Designing a minibinder against phage baseplate assembly protein W

The target is phage baseplate assembly protein W from Plesiomonas shigelloides.

Target sequence: MFGMDARTGRTLRGFEQLASRLQQLFTTRQGSRYRRRAFGCHVPDYLGRNVSPDVALLIKADMFDAMADPANGITDFSPKRIELKPADAGFFVSIFGHYEGEYVEVKVHV

Starting binder sequence: PSYATRFLRHVKRQHSRNRIRVALEGATPEELAYMRALIEQALAEGDDREFLEWARGIVTRAQEEHRREAAQ

Co-folded model of the target and the binder:
Amino acid sequence: MFGMDARTGRTLRGFEQLASRLQQLFTTRQGSRYRRRAFGCHVPDYLGRNVSPDVALLIKADMFDAMADPANGITDFSPKRIELKPADAGFFVSIFGHYEGEYVEVKVHV
Amino acid sequence: PSYATRFLRHVKRQHSRNRIRVALEGATPEELAYMRALIEQALAEGDDREFLEWARGIVTRAQEEHRREAAQ
């Protein structure tokens, strides 16, 4: 768990901004934004499908690719592991990785 | 071609080797078992041997690591 601490507002605000950026990324189909057509991912294409083990790996691979794509601007986070959980609508995602030298968990609902 | 072959061709085409490796290394035991079955089927069908043997190696190492952790 990332040890959030209030010594500087930048660290807390920065982590909240990262989480918001990842939430936005994984809910945006690539090509759907007129002025940022390269921004986005293919993860929303899986909404409404059963998440079998093969589909889960596809989703995780797409998420890793999207976070690595320079068009998406995720330069301050180094993802290492992704967990998917079913939800009533979509799926819950936990993305584990390094942010500002700390191993953190970012939660996203797709 | 079978679903296994079509699926693994798609994975190879759409993702870098590094991203495929990271996804497989972080996969659950259930996901790894399923992926191993698909890889073995595609190998039996004579698809891209080099890629599939590489992927099988990663799955094998990941499965062994899970077994070691379960034994502790």

All structures and binding effects described here come from computational predictions, not from measurements.

1. The first mutant, V22L, lengthens a valine in the binder's second helix. The starting design cannot be placed reliably on the target, so the valine has no contacts to report. V22L makes predicted binding far stronger. The binder now adopts a defined position, with L22 against the target's F64 and K80. Leucine's extra carbon probably helps it reach the aromatic ring and the hydrocarbon stem of the lysine. This mutant becomes the running best.

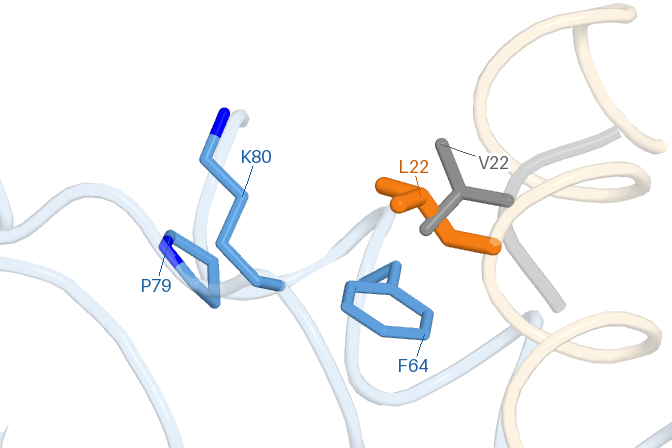
V22L is shown with the old side chain in gray, the new one in orange, and target residues F64, P79 and K80 in blue. These views use one predicted model apiece and draw its polar contacts as dashes; some don't hold up in repeat predictions, and the text doesn't count them.

2. Y34K/M35E puts two charges into the binder's third helix, where Y34 rests on the target's P53 and D54, and M35 on its L57. Our model suggests that the pair greatly hinders recognition of the target. No dependable bound structure emerges. A glutamate is a poor partner for a leucine and is costly to shield from water, which makes M35E a plausible cause, although its effect cannot be separated from that of Y34K. Both mutations are dropped.

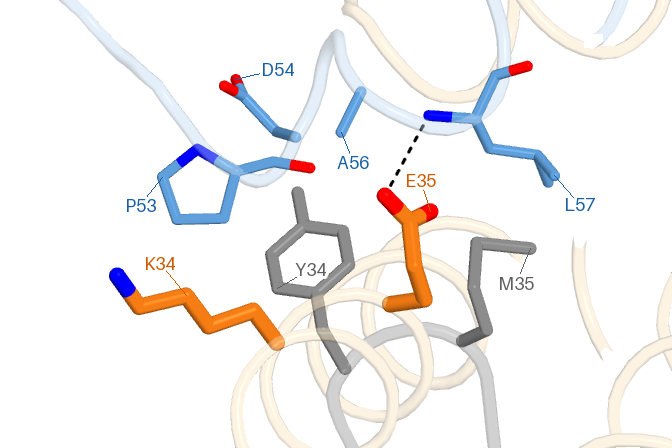
Y34K and M35E are shown with target residues P53, D54, A56 and L57.

3. A23W/E31W introduces two tryptophans. The binder's A23, in helix 2, just grazes target residues L57, K60, A61 and F64, while E31, in helix 3, lies against the target's P53 and forms a salt bridge with its K60. With A23W/E31W, the binder is predicted to hold the target far less firmly, and its placement becomes uncertain. There may be no room for a large ring at position 23, the lost salt bridge may matter, or both. The running best still carries only V22L.

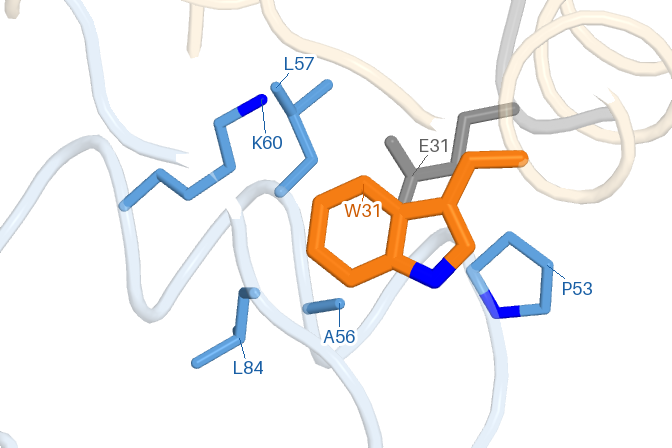
E31W is shown among target residues P53, A56, L57, K60 and L84.

4. F7L/Y34I exchanges two aromatic side chains for aliphatic ones. F7, in the binder's first helix, contacts the target's D54, L57 and L58, and Y34 covers its P53 and D54. In the model, this variant engages the target about as strongly as the running best does. L7 reaches only L58, while I34 retains both of the tyrosine's partners. Elsewhere, binder residues A23 and E31 gain packing as L22 and L24 lose some, so the small shifts may cancel. Neither mutation is kept.

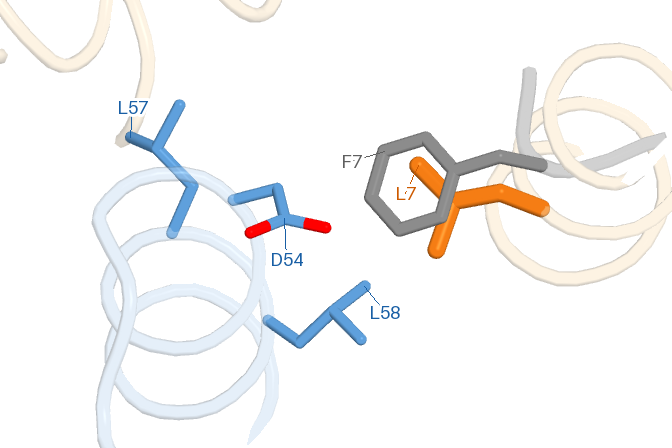
F7L is shown beside target residues D54, L57 and L58.

5. Y3A/Y34R replaces two binder tyrosines: Y3 in helix 1, which hydrogen-bonds to the target's D54, and Y34, which leans on the same aspartate and its neighbor P53. The pair makes computed binding weaker. A3 has no lasting contact with the target, whereas R34 preserves the old packing and adds a salt bridge to D54. The cost could come from losing a large side chain at position 3 or from confining a flexible, charged one at 34. Either way, a new salt bridge does not guarantee a better design, and the mutant is set aside.

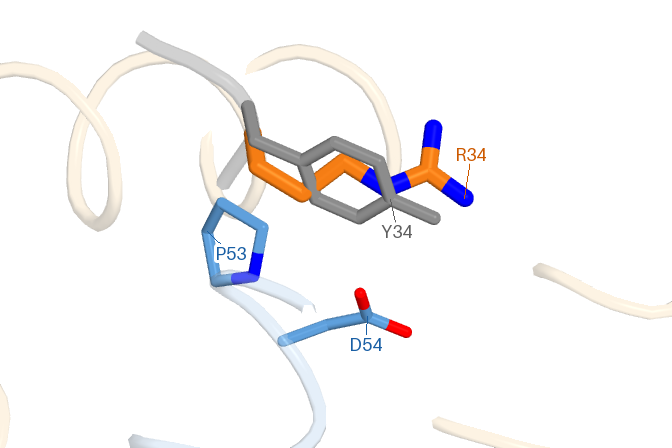
Y34R is shown with target residues P53 and D54.

6. E31K reverses the charge of the binder glutamate that touches the target's P53 and pairs with its K60. Our model suggests that E31K severely hinders recognition of the target. The binder docks differently, with K31 lying against target residues A61, F64 and D65 and forming a salt bridge to D65. Turning an attraction to K60 into a repulsion probably destabilizes the original arrangement. E31 stays.

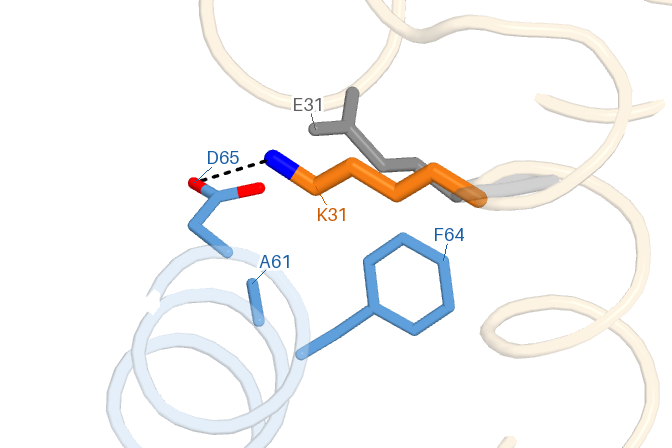
E31K is shown with target residues A61, F64 and D65, with the old binder overlaid on the mutant's pose.

7. E30K makes the same reversal one position earlier in helix 3, at a glutamate that only brushes the target's P53. With E30K, the binder is expected to hold the target about as firmly as before. The lysine makes equally little contact with P53. Unlike its neighbor, position 30 has no charged partner on the target, which likely explains its indifference. The mutation is not carried forward.

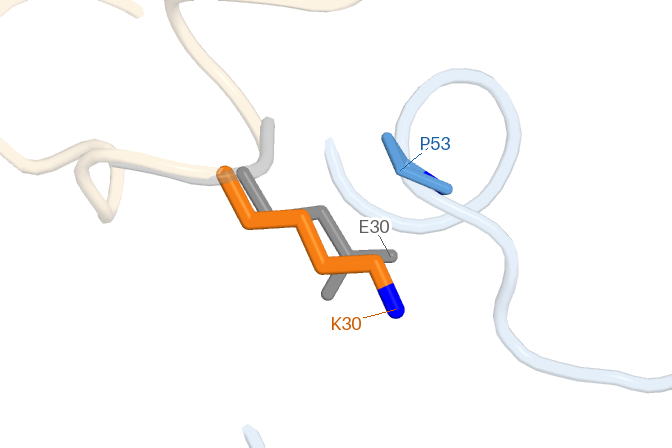
E30K is shown near target residue P53.

8. Q14L places a hydrophobic side chain in the binder's first helix, where the glutamine makes only glancing contact with the target's D65. The Q14L variant is predicted to engage the target about as strongly as the running best does. L14 also stays at the fringe of D65 and apparently finds no nonpolar surface to bury. The running best is unchanged.

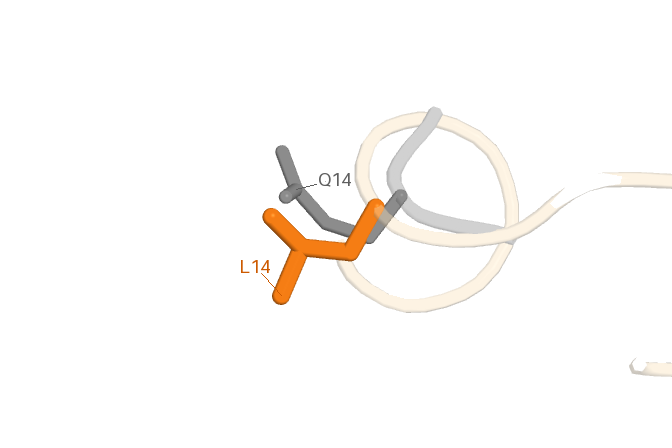
Q14L is shown on the binder, with no target residue close enough to be drawn.

9. V11M/Y34A lengthens one binder side chain and trims another. V11, in helix 1, scarcely reaches the target's L57 and L58, while Y34 sits on its P53 and D54. The pair makes predicted binding stronger. M11 settles against both leucines, and A34 nearly loses touch with the target. Binder residues H15, A23 and E31 also gain packing against the target's D65, F64 and L57, respectively, though the binder's F7 lets go of L57. Methionine plausibly fills a hydrophobic gap that valine cannot span, but removing the tyrosine could also let the helices sit closer, so neither mutation can claim the credit alone. Both join V22L in the running best.

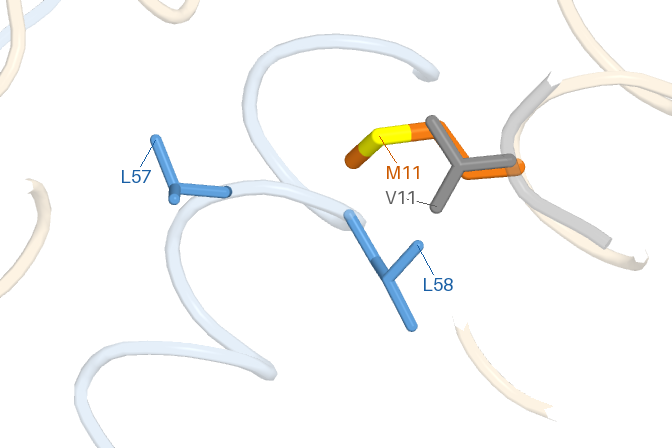
V11M is shown with target residues L57 and L58.

10. L22R puts a positive charge in place of the binder leucine that lies against the target's F64 and K80. Our model suggests that L22R hinders recognition of the target. R22 still contacts F64 and adds a hydrogen bond to the target's backbone at P79, but its charge ends up near that of K80. The binder's H15 also loses its packing against the target's D65. Repulsion between the two positive groups may outweigh the new bond, and L22 is retained.

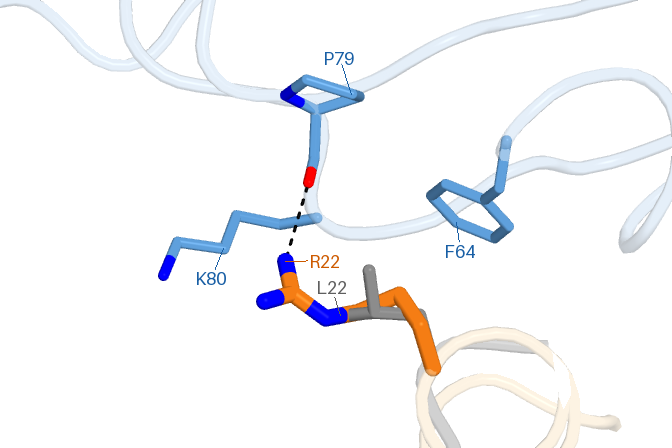
L22R is shown with target residues F64, P79 and K80.

11. R19Q/A27W alters the binder's second helix and the loop after it. R19 rests on the target's F64 and D65 and forms a salt bridge with the latter, while A27 skims its L57 and K60. With R19Q/A27W, the modelled binder holds the target far less firmly. It has no reliable docking position, so there are no new contacts to explain the result. Tryptophan may be too bulky for a loop so near the target, though the glutamate could also contribute. Both mutations are discarded.

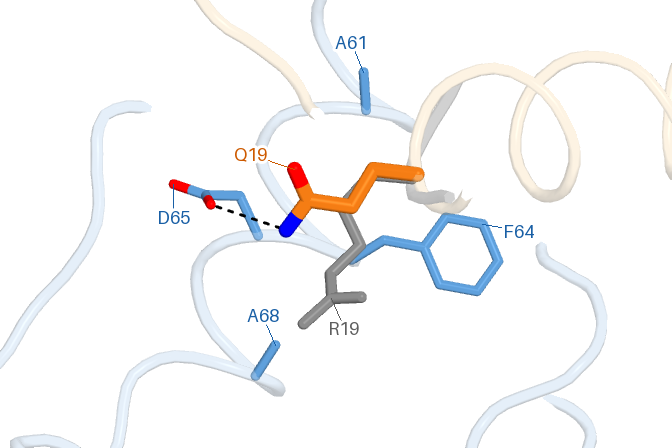
R19Q is shown with target residues A61, F64, D65 and A68.

12. R19S changes the same arginine alone, putting a small polar side chain at its contact with the target's F64 and D65. In the prediction, this variant engages the target more strongly than the running best does. S19 still touches both residues and hydrogen-bonds to the side chain and backbone of D65. In the adjoining binder loop, S16 now bonds to D65 through its own side chain and backbone, and H15 moves its hydrogen bond from D65 to the target's D62. Serine seems to make room for a close polar network that is worth more than the salt bridge. R19S enters the running best.

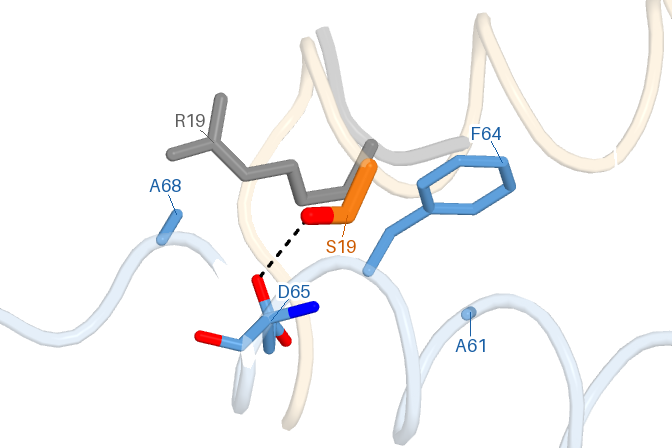
R19S is shown with target residues A61, F64, D65 and A68.

13. M11F substitutes an aromatic ring for the binder methionine that spans the target's L57 and L58. The mutation makes predicted binding essentially no different. F11 packs only against L58, so perhaps its broader surface makes up for the missing contact with L57. The running best keeps M11.

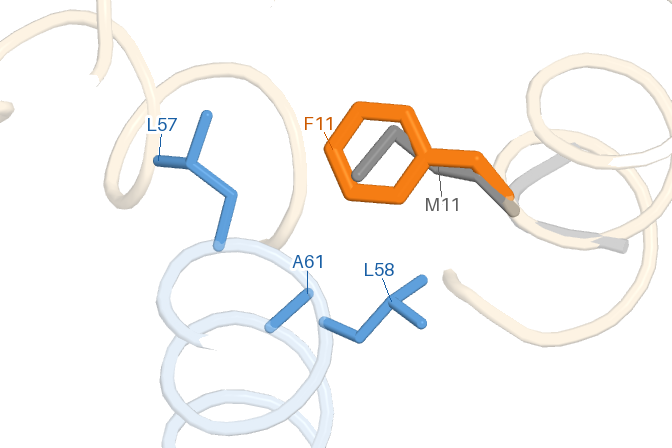
M11F is shown beside target residues L57, L58 and A61.

14. E30W returns to the binder glutamate at the edge of the target's P53, this time with a large aromatic side chain. Our model suggests that E30W has little effect on recognition of the target. W30 hardly meets P53, although the binder's A34 now rests against that proline. Together with E30K, this suggests that position 30 lies mostly outside the interface. The mutation is not kept.

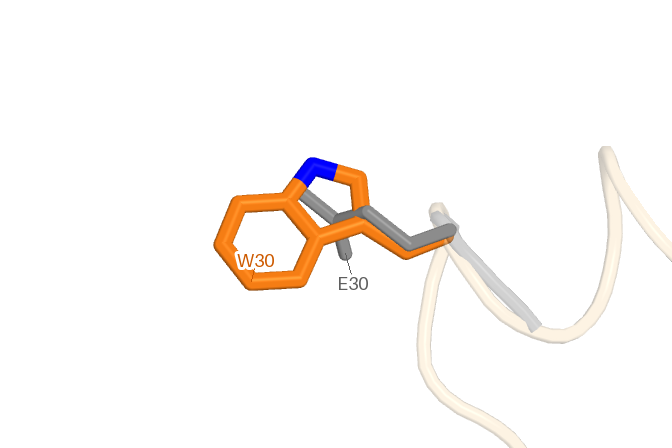
E30W is shown on the binder, with no target residue near enough to appear.

15. F7Y/Q14I changes two residues in the binder's first helix. F7 now lies on the target's D54 and L58, and Q14 makes marginal contact with its D65. With F7Y/Q14I, the binder is computed to hold the target about as firmly. Y7 keeps the ring's packing and adds a hydrogen bond to the backbone of D54, while I14 remains peripheral. Meanwhile, the binder's H10 and M11 lose packing against the target's L58 and L57, respectively, and H15 switches its hydrogen bond back to the target's D65. These shifts may offset the added bond, and neither mutation is adopted.

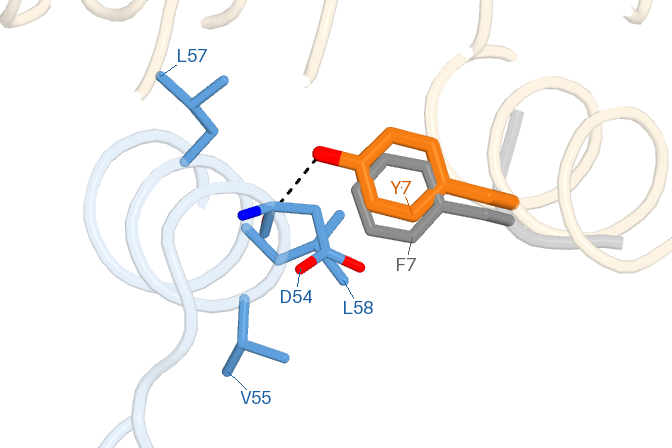
F7Y is shown with target residues D54, V55, L57 and L58.

16. L22I moves the branch point of the binder side chain that, in the current running best, contacts only the target's F64. The L22I variant is expected to engage the target about as strongly as the running best does. I22 touches both F64 and K80, while the binder's A23 loses contact with the target's A61. Considered alongside valine and arginine, this suggests that sufficient nonpolar bulk matters more here than exact shape. L22 stays.

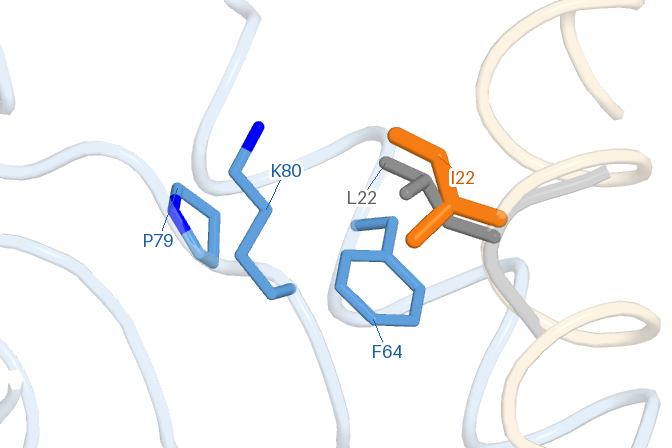
L22I is shown with target residues F64, P79 and K80.

17. Y3W enlarges the helix 1 tyrosine that hydrogen-bonds to the target's D54. Y3W leaves predicted binding about the same. W3 loses the hydrogen bond and only grazes D54, so that bond appears dispensable, and its loss alone is unlikely to explain the result for Y3A/Y34R. The tyrosine is retained.

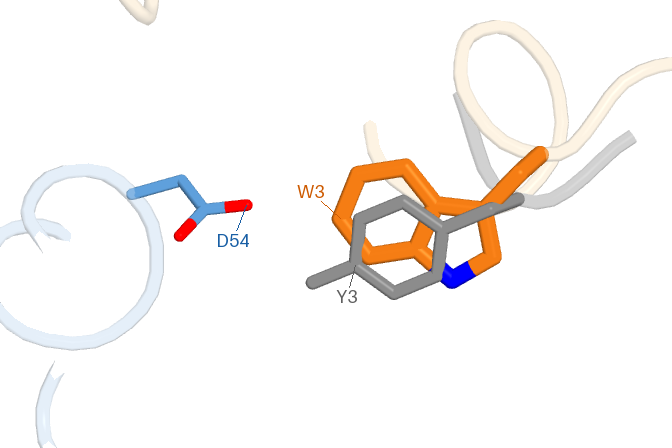
Y3W is shown near target residue D54.

The best design overall is mutant 12, which carries V11M/R19S/V22L/Y34A. It has a confidently modelled interface and is predicted to bind far better than the starting design.

Final binder sequence: PSYATRFLRHMKRQHSRNSIRLALEGATPEELAAMRALIEQALAEGDDREFLEWARGIVTRAQEEHRREAAQ

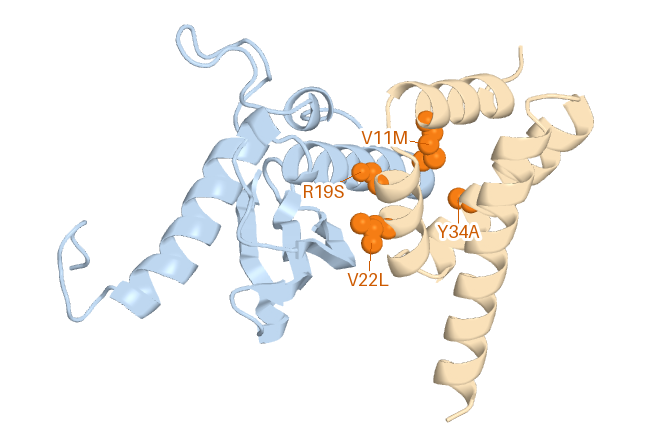
The final complex is shown with the target in pale blue, the binder in pale orange, and the side chains that differ from the start as orange spheres.

For this target, the predictions favor a binder that covers two hydrophobic patches. The target's L57 and L58 are met by binder residues F7, H10, M11, L24 and M35, with some freedom among sizeable hydrophobic or aromatic side chains at positions 7 and 11. The target's F64 is met by a small alanine at binder position 23 and by position 22, where leucine or isoleucine is preferred to valine.

Polar contacts frame this packing. The predictions favor a glutamate at binder position 31, opposite the target's K60, and a serine at 19, which joins H15 and S16 in hydrogen-bonding to the target's D62 and D65 patch. Binder position 34 can be as small as alanine, at least alongside M11, and positions 14 and 30 are indifferent to the substitutions tried.

The clearest thing to avoid is positive charge at binder position 31 or 22, near the target's K60 and K80. Tryptophan at 23, 27 or 31 and glutamate at 35 also appear in mutants with far weaker predicted binding, but each comes with a second mutation, so those warnings are less certain.